# Substitutions in a nanobody against a mycobacterial AMP-binding enzyme

Target, an AMP-binding enzyme from Mycobacteriaceae (possibly a single domain of it): EQVKIRGYRIELGEIRSALAGLDGIEQAAVIAREDSPGDKRLVGYVTESVTGAADPADIRARLGQRLPAYMVPAAVVVLDALPLTVNGKLNVRALPAPEYIEREKYCAP

Starting nanobody: DVQLQESGGGLVQAGGSLRLSCAASGSILSFRAMGWWRQAPGKEREFVARIVRGEPPLLADSVKGRFTISIDSAENTLALQMNRLKPEDTAVYYCFAQRGVRYWGQGTQVTVSS

Predicted starting complex, target first:
Amino acid sequence: EQVKIRGYRIELGEIRSALAGLDGIEQAAVIAREDSPGDKRLVGYVTESVTGAADPADIRARLGQRLPAYMVPAAVVVLDALPLTVNGKLNVRALPAPEYIEREKYCAP
Amino acid sequence: DVQLQESGGGLVQAGGSLRLSCAASGSILSFRAMGWWRQAPGKEREFVARIVRGEPPLLADSVKGRFTISIDSAENTLALQMNRLKPEDTAVYYCFAQRGVRYWGQGTQVTVSS
Repeated sequence: EQVKIRGYRIELGEIRSALAGLDGIEQAAVIAREDSPGDKRLVGYVTESVTGAADPADIRARLGQRLPAYMVPAAVVVLDALPLTVNGKLNVRALPAPEYIEREKYCAP
Repeated sequence: DVQLQESGGGLVQAGGSLRLSCAASGSILSFRAMGWWRQAPGKEREFVARIVRGEPPLLADSVKGRFTISIDSAENTLALQMNRLKPEDTAVYYCFAQRGVRYWGQGTQVTVSS
């Protein structure tokens, strides 16, 4: 599945595969969310192979080592389970909105 | 909507003990899992310990035998008993809780002097 974000054509499957390949991740999903109008952002959703052993900031850092910056999700959410429809497919509507890790702050002395 | 607040941090000499607590809004028994991570200055965050309902506690190898994790349902808190502290245990300690999604506290500083 492809999405367009800020002029980039992004293949979500590549991001999902990179997430799923990280140690400690059991399942992964990636979607584009528009929680503020006009502001599409990538969000990763993961489950852990060992509960408590995954950290969203570490996950994003490790992804940044493997993917271009524009493909790194703005947020990673750790879920107990990926929500599924009755047909066993990802229930995108049930995925929670993340708290986005915000912006560098620059404080001049 | 879940709020977590750590307490019990401070300055302690090597070999000493501290007990951290994590208070949660709402019933602590509603969470599937709770635990602790830590981060020393300039270093990556590090798993410390966690409790999952119906499972034995899991602790990082670096703290096994020295740290104990428990839930105090009467006080509605998660506790981390830290014994035989070492300077390398110096870090900000963050409580987490899992119920559908992961929630984090603000952290409490632990400083172990040599």

The site comprised the target's loop from V50 to D55, its strand residues E48 and V78, and nearby D80 and P96. The nanobody met the loop mainly with CDR1, CDR2 and framework side chains, while CDR3 ran alongside target V78 and D80. Numbering is sequential along each chain and follows no antibody scheme.

All structures and effects were computed by comparing predicted interfaces, and none was measured. Each step modified the incumbent, the best design up to that point.

## 1. F96L

F96L was predicted to bind far more loosely than the incumbent. The nanobody's F96, in CDR3, had packed against target G52, where the absence of a side chain lets a flat ring approach the backbone. Branched leucine may have fitted that surface poorly, but the variant had no reliable pose to inspect.

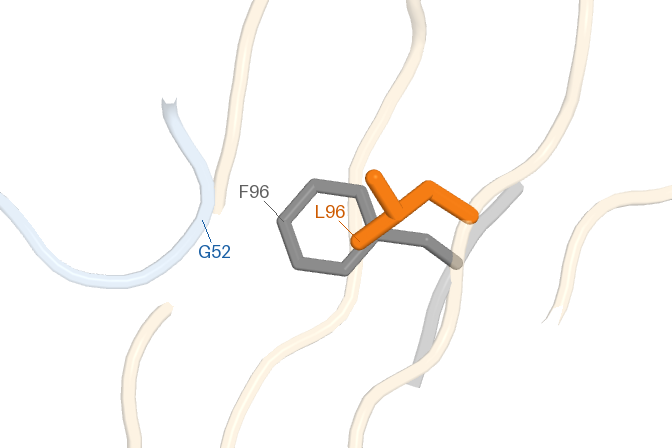
F96L beside target G52, with the old side chain gray, the new one orange and target residues blue. The close-ups each come from a single predicted structure, whose polar contacts are dashed; the text counts only contacts that most of the models share.

## 2. G100R

After G100R, predicted affinity was lower. This CDR3 glycine had made two hydrogen bonds to target D80 through its backbone. Arginine kept the backbone-to-backbone bond, lost the other and added one to the backbone of target A94.

Elsewhere, nanobody W37 gained packing on target D58, but nanobody R32 stopped packing on target D80, and nanobody Q98 lost its bond to the backbone of target V78. Accommodating a side chain apparently disturbed the network around the target's aspartate.

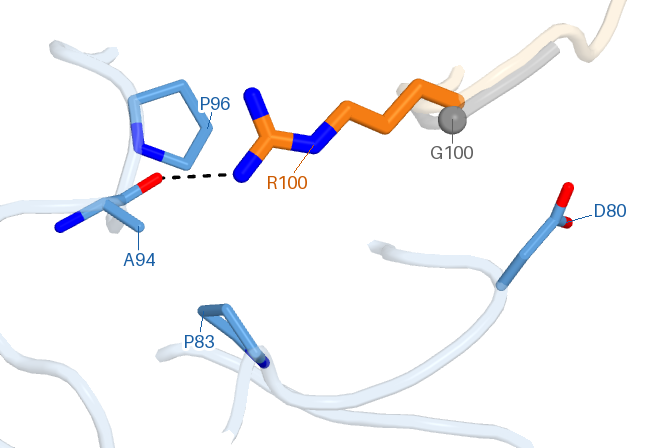
G100R with target D80, P83, A94 and P96.

## 3. R32Y/A33K

R32Y/A33K severely compromised predicted affinity, and no dependable pose emerged. In CDR1, R32 had hydrogen-bonded to target T51 and both packed against and formed a salt bridge with target D80, while A33 had only grazed target T51. Tyrosine removed a charge and lysine added bulk and charge next door, but this step could not separate their effects.

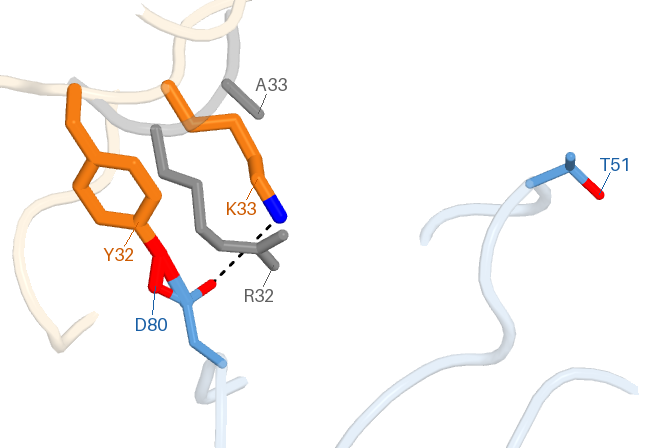
R32Y/A33K with target T51 and D80.

## 4. R50S

R50S gave a looser predicted binder, with an uncertain placement on the target. The CDR2 arginine had packed on target T51 and hydrogen-bonded to its backbone. Serine can also donate a hydrogen bond, but it was probably too short to reach the same partner.

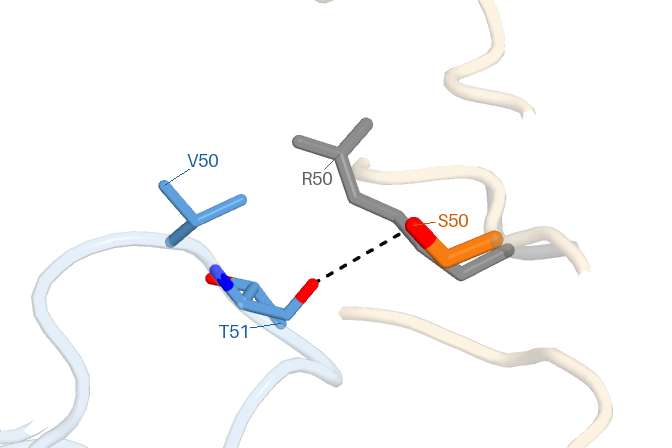
R50S with target V50 and T51.

## 5. G100H

Once G100H was introduced, the modelled interaction weakened greatly. No trustworthy pose remained to show the fate of the glycine's backbone bonds to target D80. Together with G100R, this suggested that the close approach of CDR3 left little room for a side chain, or needed a backbone shape that glycine adopts most easily.

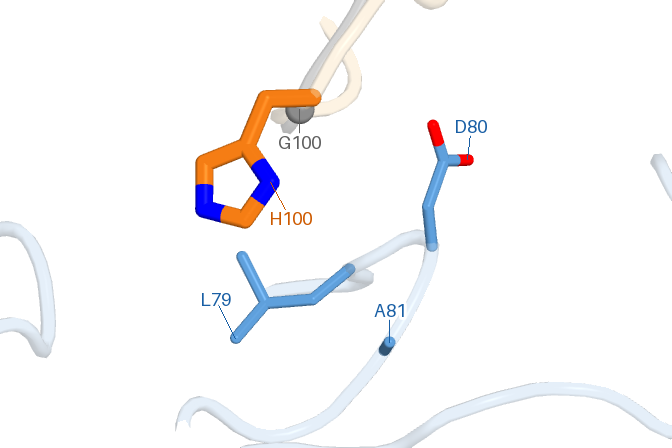
G100H with target L79, D80 and A81.

## 6. R102N

With R102N installed, the nanobody was predicted to be a far inferior binder and could not be placed reliably. This CDR3 arginine had formed a salt bridge with target E48, hydrogen-bonded to the backbone of target A54, and met target V78 through both packing and a backbone-to-backbone bond. Short, neutral asparagine presumably lacked the reach and charge to replace it.

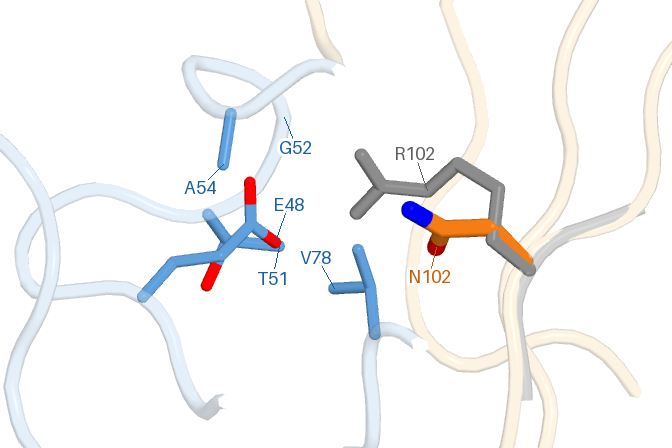
R102N laid onto the earlier design's pose, with target E48, T51, G52, A54 and V78.

## 7. R32D

R32D probably bound much more loosely than the incumbent, and its pose was unresolved. It replaced the CDR1 arginine that had paired with target D80 by a short acid. That likely exchanged attraction for repulsion and also gave up the reach to target T51.

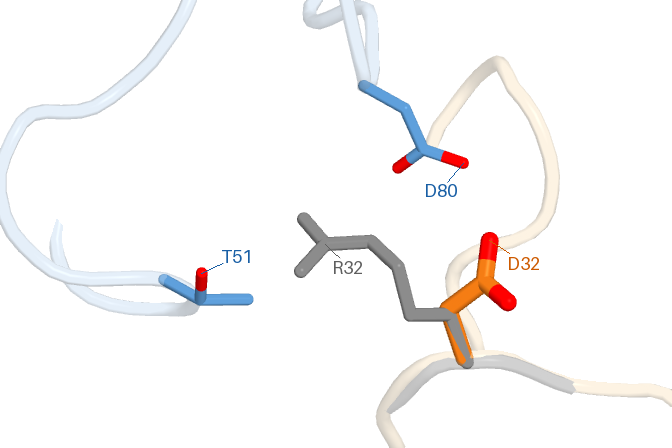
R32D laid onto the earlier design's pose, with target T51 and D80.

## 8. A33D/V101I

After A33D/V101I, predicted affinity was much lower, with no credible pose. Nanobody A33 had sat at the edge of contact with target T51, and V101 in CDR3 had packed on target P96. The aspartate added negative charge facing an already acidic site, while the isoleucine may have crowded the proline. Either or both could have been responsible.

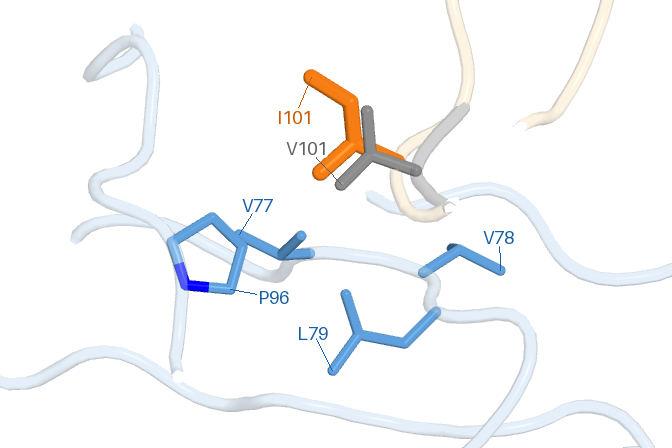
V101I laid onto the earlier design's pose, with target V77, V78, L79 and P96.

## 9. R102L

R102L sharply reduced predicted affinity and left the binding mode undefined. Leucine could in principle pack on target V78, as the nanobody's arginine had, but its side chain could neither pair with target E48 nor bond to the backbone of target A54. Hydrophobic bulk alone seemed insufficient here.

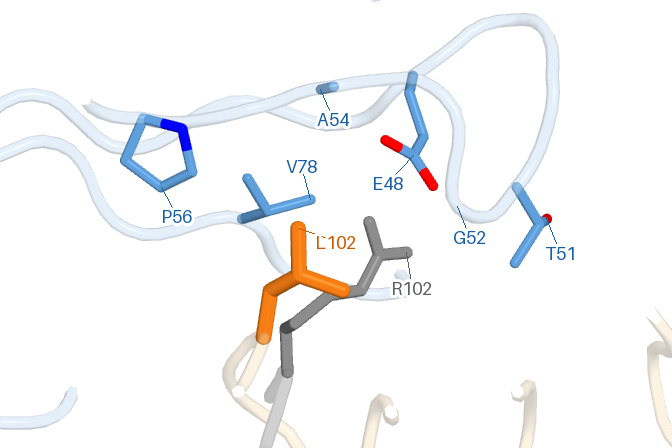
R102L with target E48, T51, G52, A54, P56 and V78.

## 10. R99Y/R102L

R99Y/R102L produced a far looser predicted binder, again without a convincing pose. R99, in CDR3, had only brushed target D80. Because R102L alone had already caused a large loss, this step showed only that the tyrosine did not rescue it.

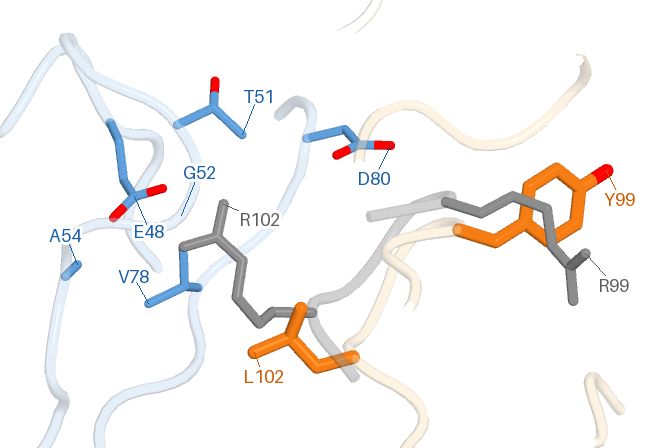
R99Y/R102L with target E48, T51, G52, A54, V78 and D80.

## 11. R32Y

Once R32Y was introduced alone, the predicted interaction weakened greatly and the pose became unreliable. This substitution was therefore enough to account for the loss in step 3, leaving the effect of A33K unknown. Tyrosine offers bulk and a hydroxyl, but the position apparently needed a flexible, positive side chain between target T51 and D80.

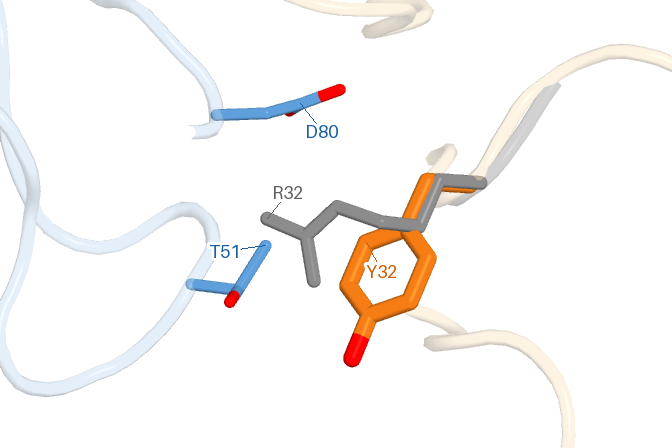
R32Y laid onto the earlier design's pose, with target T51 and D80.

## 12. R50Y

With R50Y installed, the expected binding was far inferior, and the nanobody had no well-defined placement. Tyrosine is much longer than the serine of step 4, so size alone did not replace the CDR2 arginine. Its rigid ring may have been unable to direct a hydrogen bond toward the backbone of target T51.

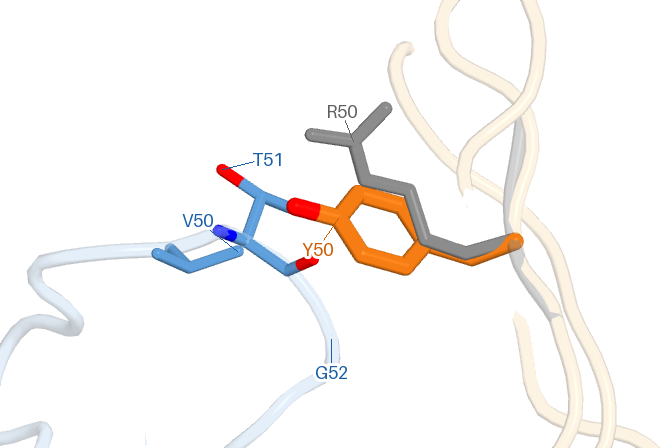
R50Y laid onto the earlier design's pose, with target V50, T51 and G52.

## 13. R102T

R102T was likely a much looser binder than the incumbent, and it yielded no usable pose. Threonine is polar, but it is short and uncharged. Like asparagine and leucine, it could not reproduce the salt bridge from nanobody R102 to target E48, which pointed to that charge pair as a likely anchor.

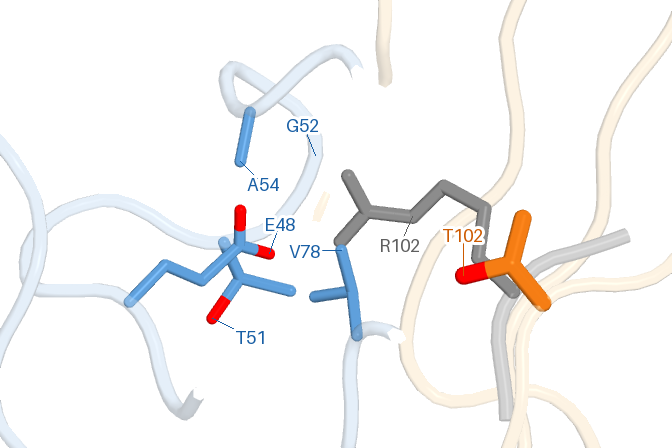
R102T with target E48, T51, G52, A54 and V78.

## 14. F96A/R99K

After F96A/R99K, predicted affinity was much higher, and this design became the incumbent. Nanobody A96 made no consistent target contact where phenylalanine had packed on target G52. Nanobody K99, like the arginine before it, only skimmed target D80.

The contacts shifted around them. Nanobody R32 and A33 gained packing on target T51, while nanobody R50 lost it. Nanobody F47 moved its packing from target G52 to A53, and nanobody W37 lost its hydrogen bond to the backbone of target G52.

Removing the ring may have let the target's loop settle differently, in a way that the bulkier leucine of step 1 did not allow. However, neither substitution was tested alone, so the gain belonged to the pair.

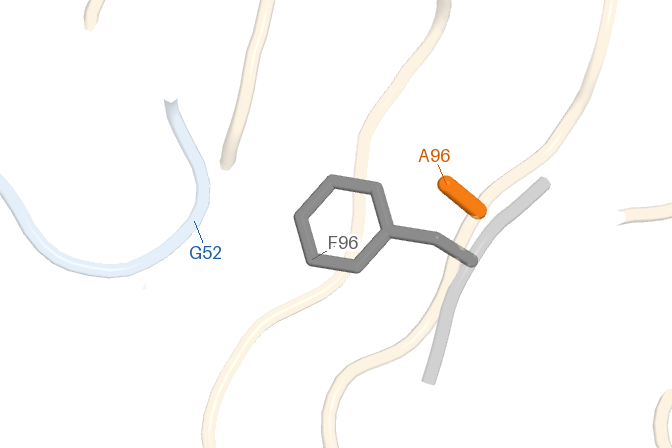
F96A beside target G52.

## 15. V52A

V52A boosted predicted affinity and was carried forward with F96A/R99K. This CDR2 position packed on target T51 both before and after, so the contacts did not explain the gain. The smaller side chain may simply have allowed a more comfortable fit against the threonine.

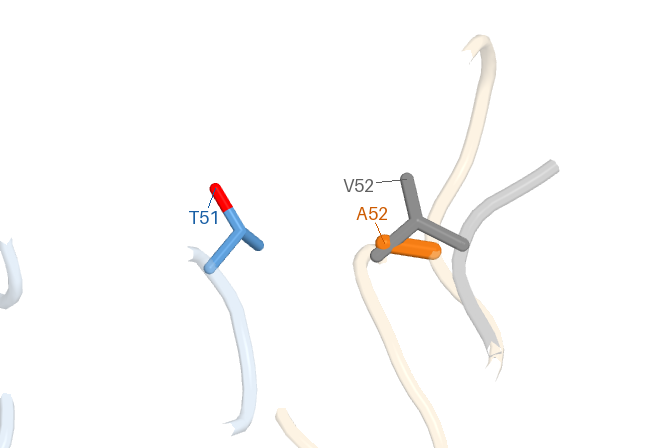
V52A beside target T51.

## 16. R102Y

R102Y gave a far looser predicted binder than the incumbent and could not be positioned with confidence. Nanobody R102 had retained its contacts with target E48, A54 and V78, and by now also packed on target G52. Tyrosine supplied length and a hydrogen-bond donor, so the loss again suggested a need for positive charge on a flexible chain.

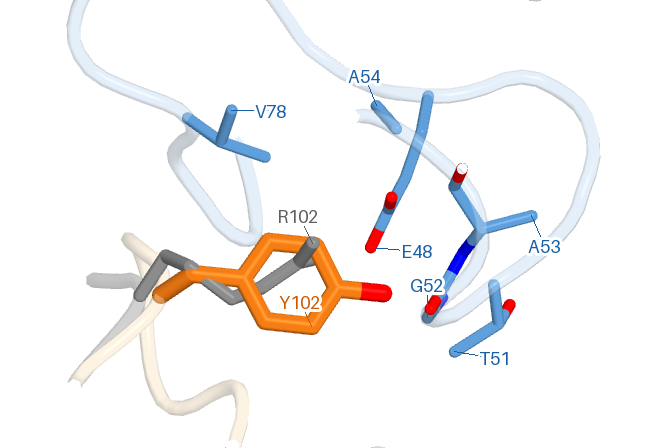
R102Y laid onto the earlier design's pose, with target E48, T51, G52, A53, A54 and V78.

## 17. E55Q/G100N

Once E55Q/G100N was introduced, the computed interaction weakened markedly, leaving no secure pose. E55, in CDR2, had made only marginal contact with target T51, whereas nanobody G100 still made both backbone bonds to target D80. The earlier results at position 100 made asparagine the likelier cause, though a contribution from E55Q could not be excluded.

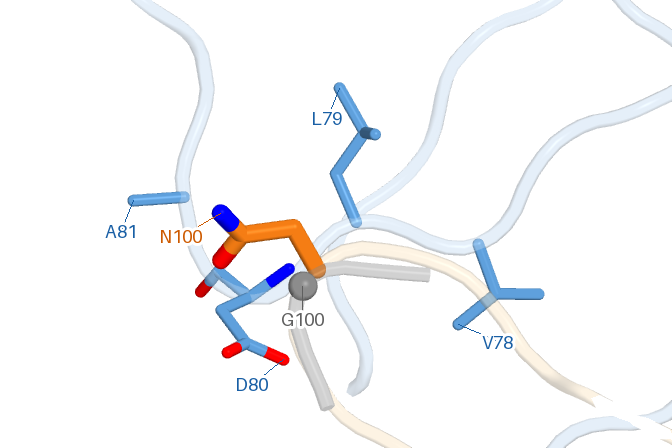
G100N laid onto the earlier design's pose, with target V78, L79, D80 and A81.

## 18. R102K

With R102K installed, the nanobody was predicted to be a superior binder, and it became the incumbent. Lysine kept the salt bridge with target E48, the hydrogen bond to the backbone of target A54 and the packing on target V78. It lost the packing on target G52 and the backbone-to-backbone bond with target V78.

Lysine was the only replacement tried here that preserved the positive charge, which plausibly explained why it was tolerated. The contacts did not show why it surpassed arginine.

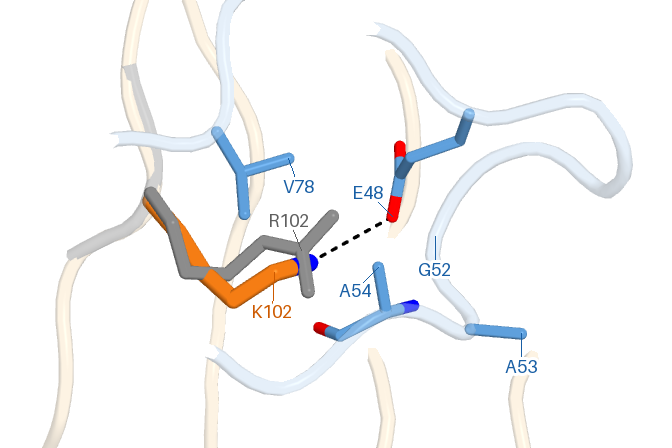
R102K with target E48, G52, A53, A54 and V78.

## What the predictions favored at this site

The best design carried V52A/F96A/R99K/R102K. It had a confidently modelled interface and was predicted to bind far better than the starting nanobody.

Final nanobody: DVQLQESGGGLVQAGGSLRLSCAASGSILSFRAMGWWRQAPGKEREFVARIARGEPPLLADSVKGRFTISIDSAENTLALQMNRLKPEDTAVYYCAAQKGVKYWGQGTQVTVSS

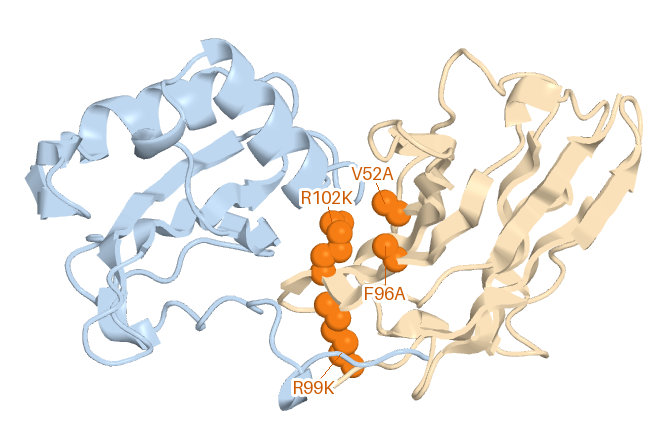
The final complex, with the target pale blue, the nanobody pale orange and the side chains that differ from the start as orange spheres.

The predictions favored long, flexible, positive side chains at three nanobody positions. Position 102 did best with lysine, followed by arginine, paired with target E48. Arginine was preferred at 50, where it bonded to the backbone of target T51, and at 32, where it packed on target T51 and D80, although its salt bridge was absent from the final model.

They also favored glycine at nanobody position 100, whose backbone joined nanobody Q98 in hydrogen bonding to target D80. Near target T51 and G52, small side chains suited the nanobody: alanine at 52, and alanine at 96 when accompanied by K99. Framework residues W37, R45, F47 and W104 together covered target A53 and D55, with R45 forming a salt bridge to the aspartate, though none of them was varied.

The changes to avoid, according to the predictions, were neutral replacements at nanobody positions 32, 50 and 102, an acid at 32, leucine at 96, and added side-chain bulk at 100.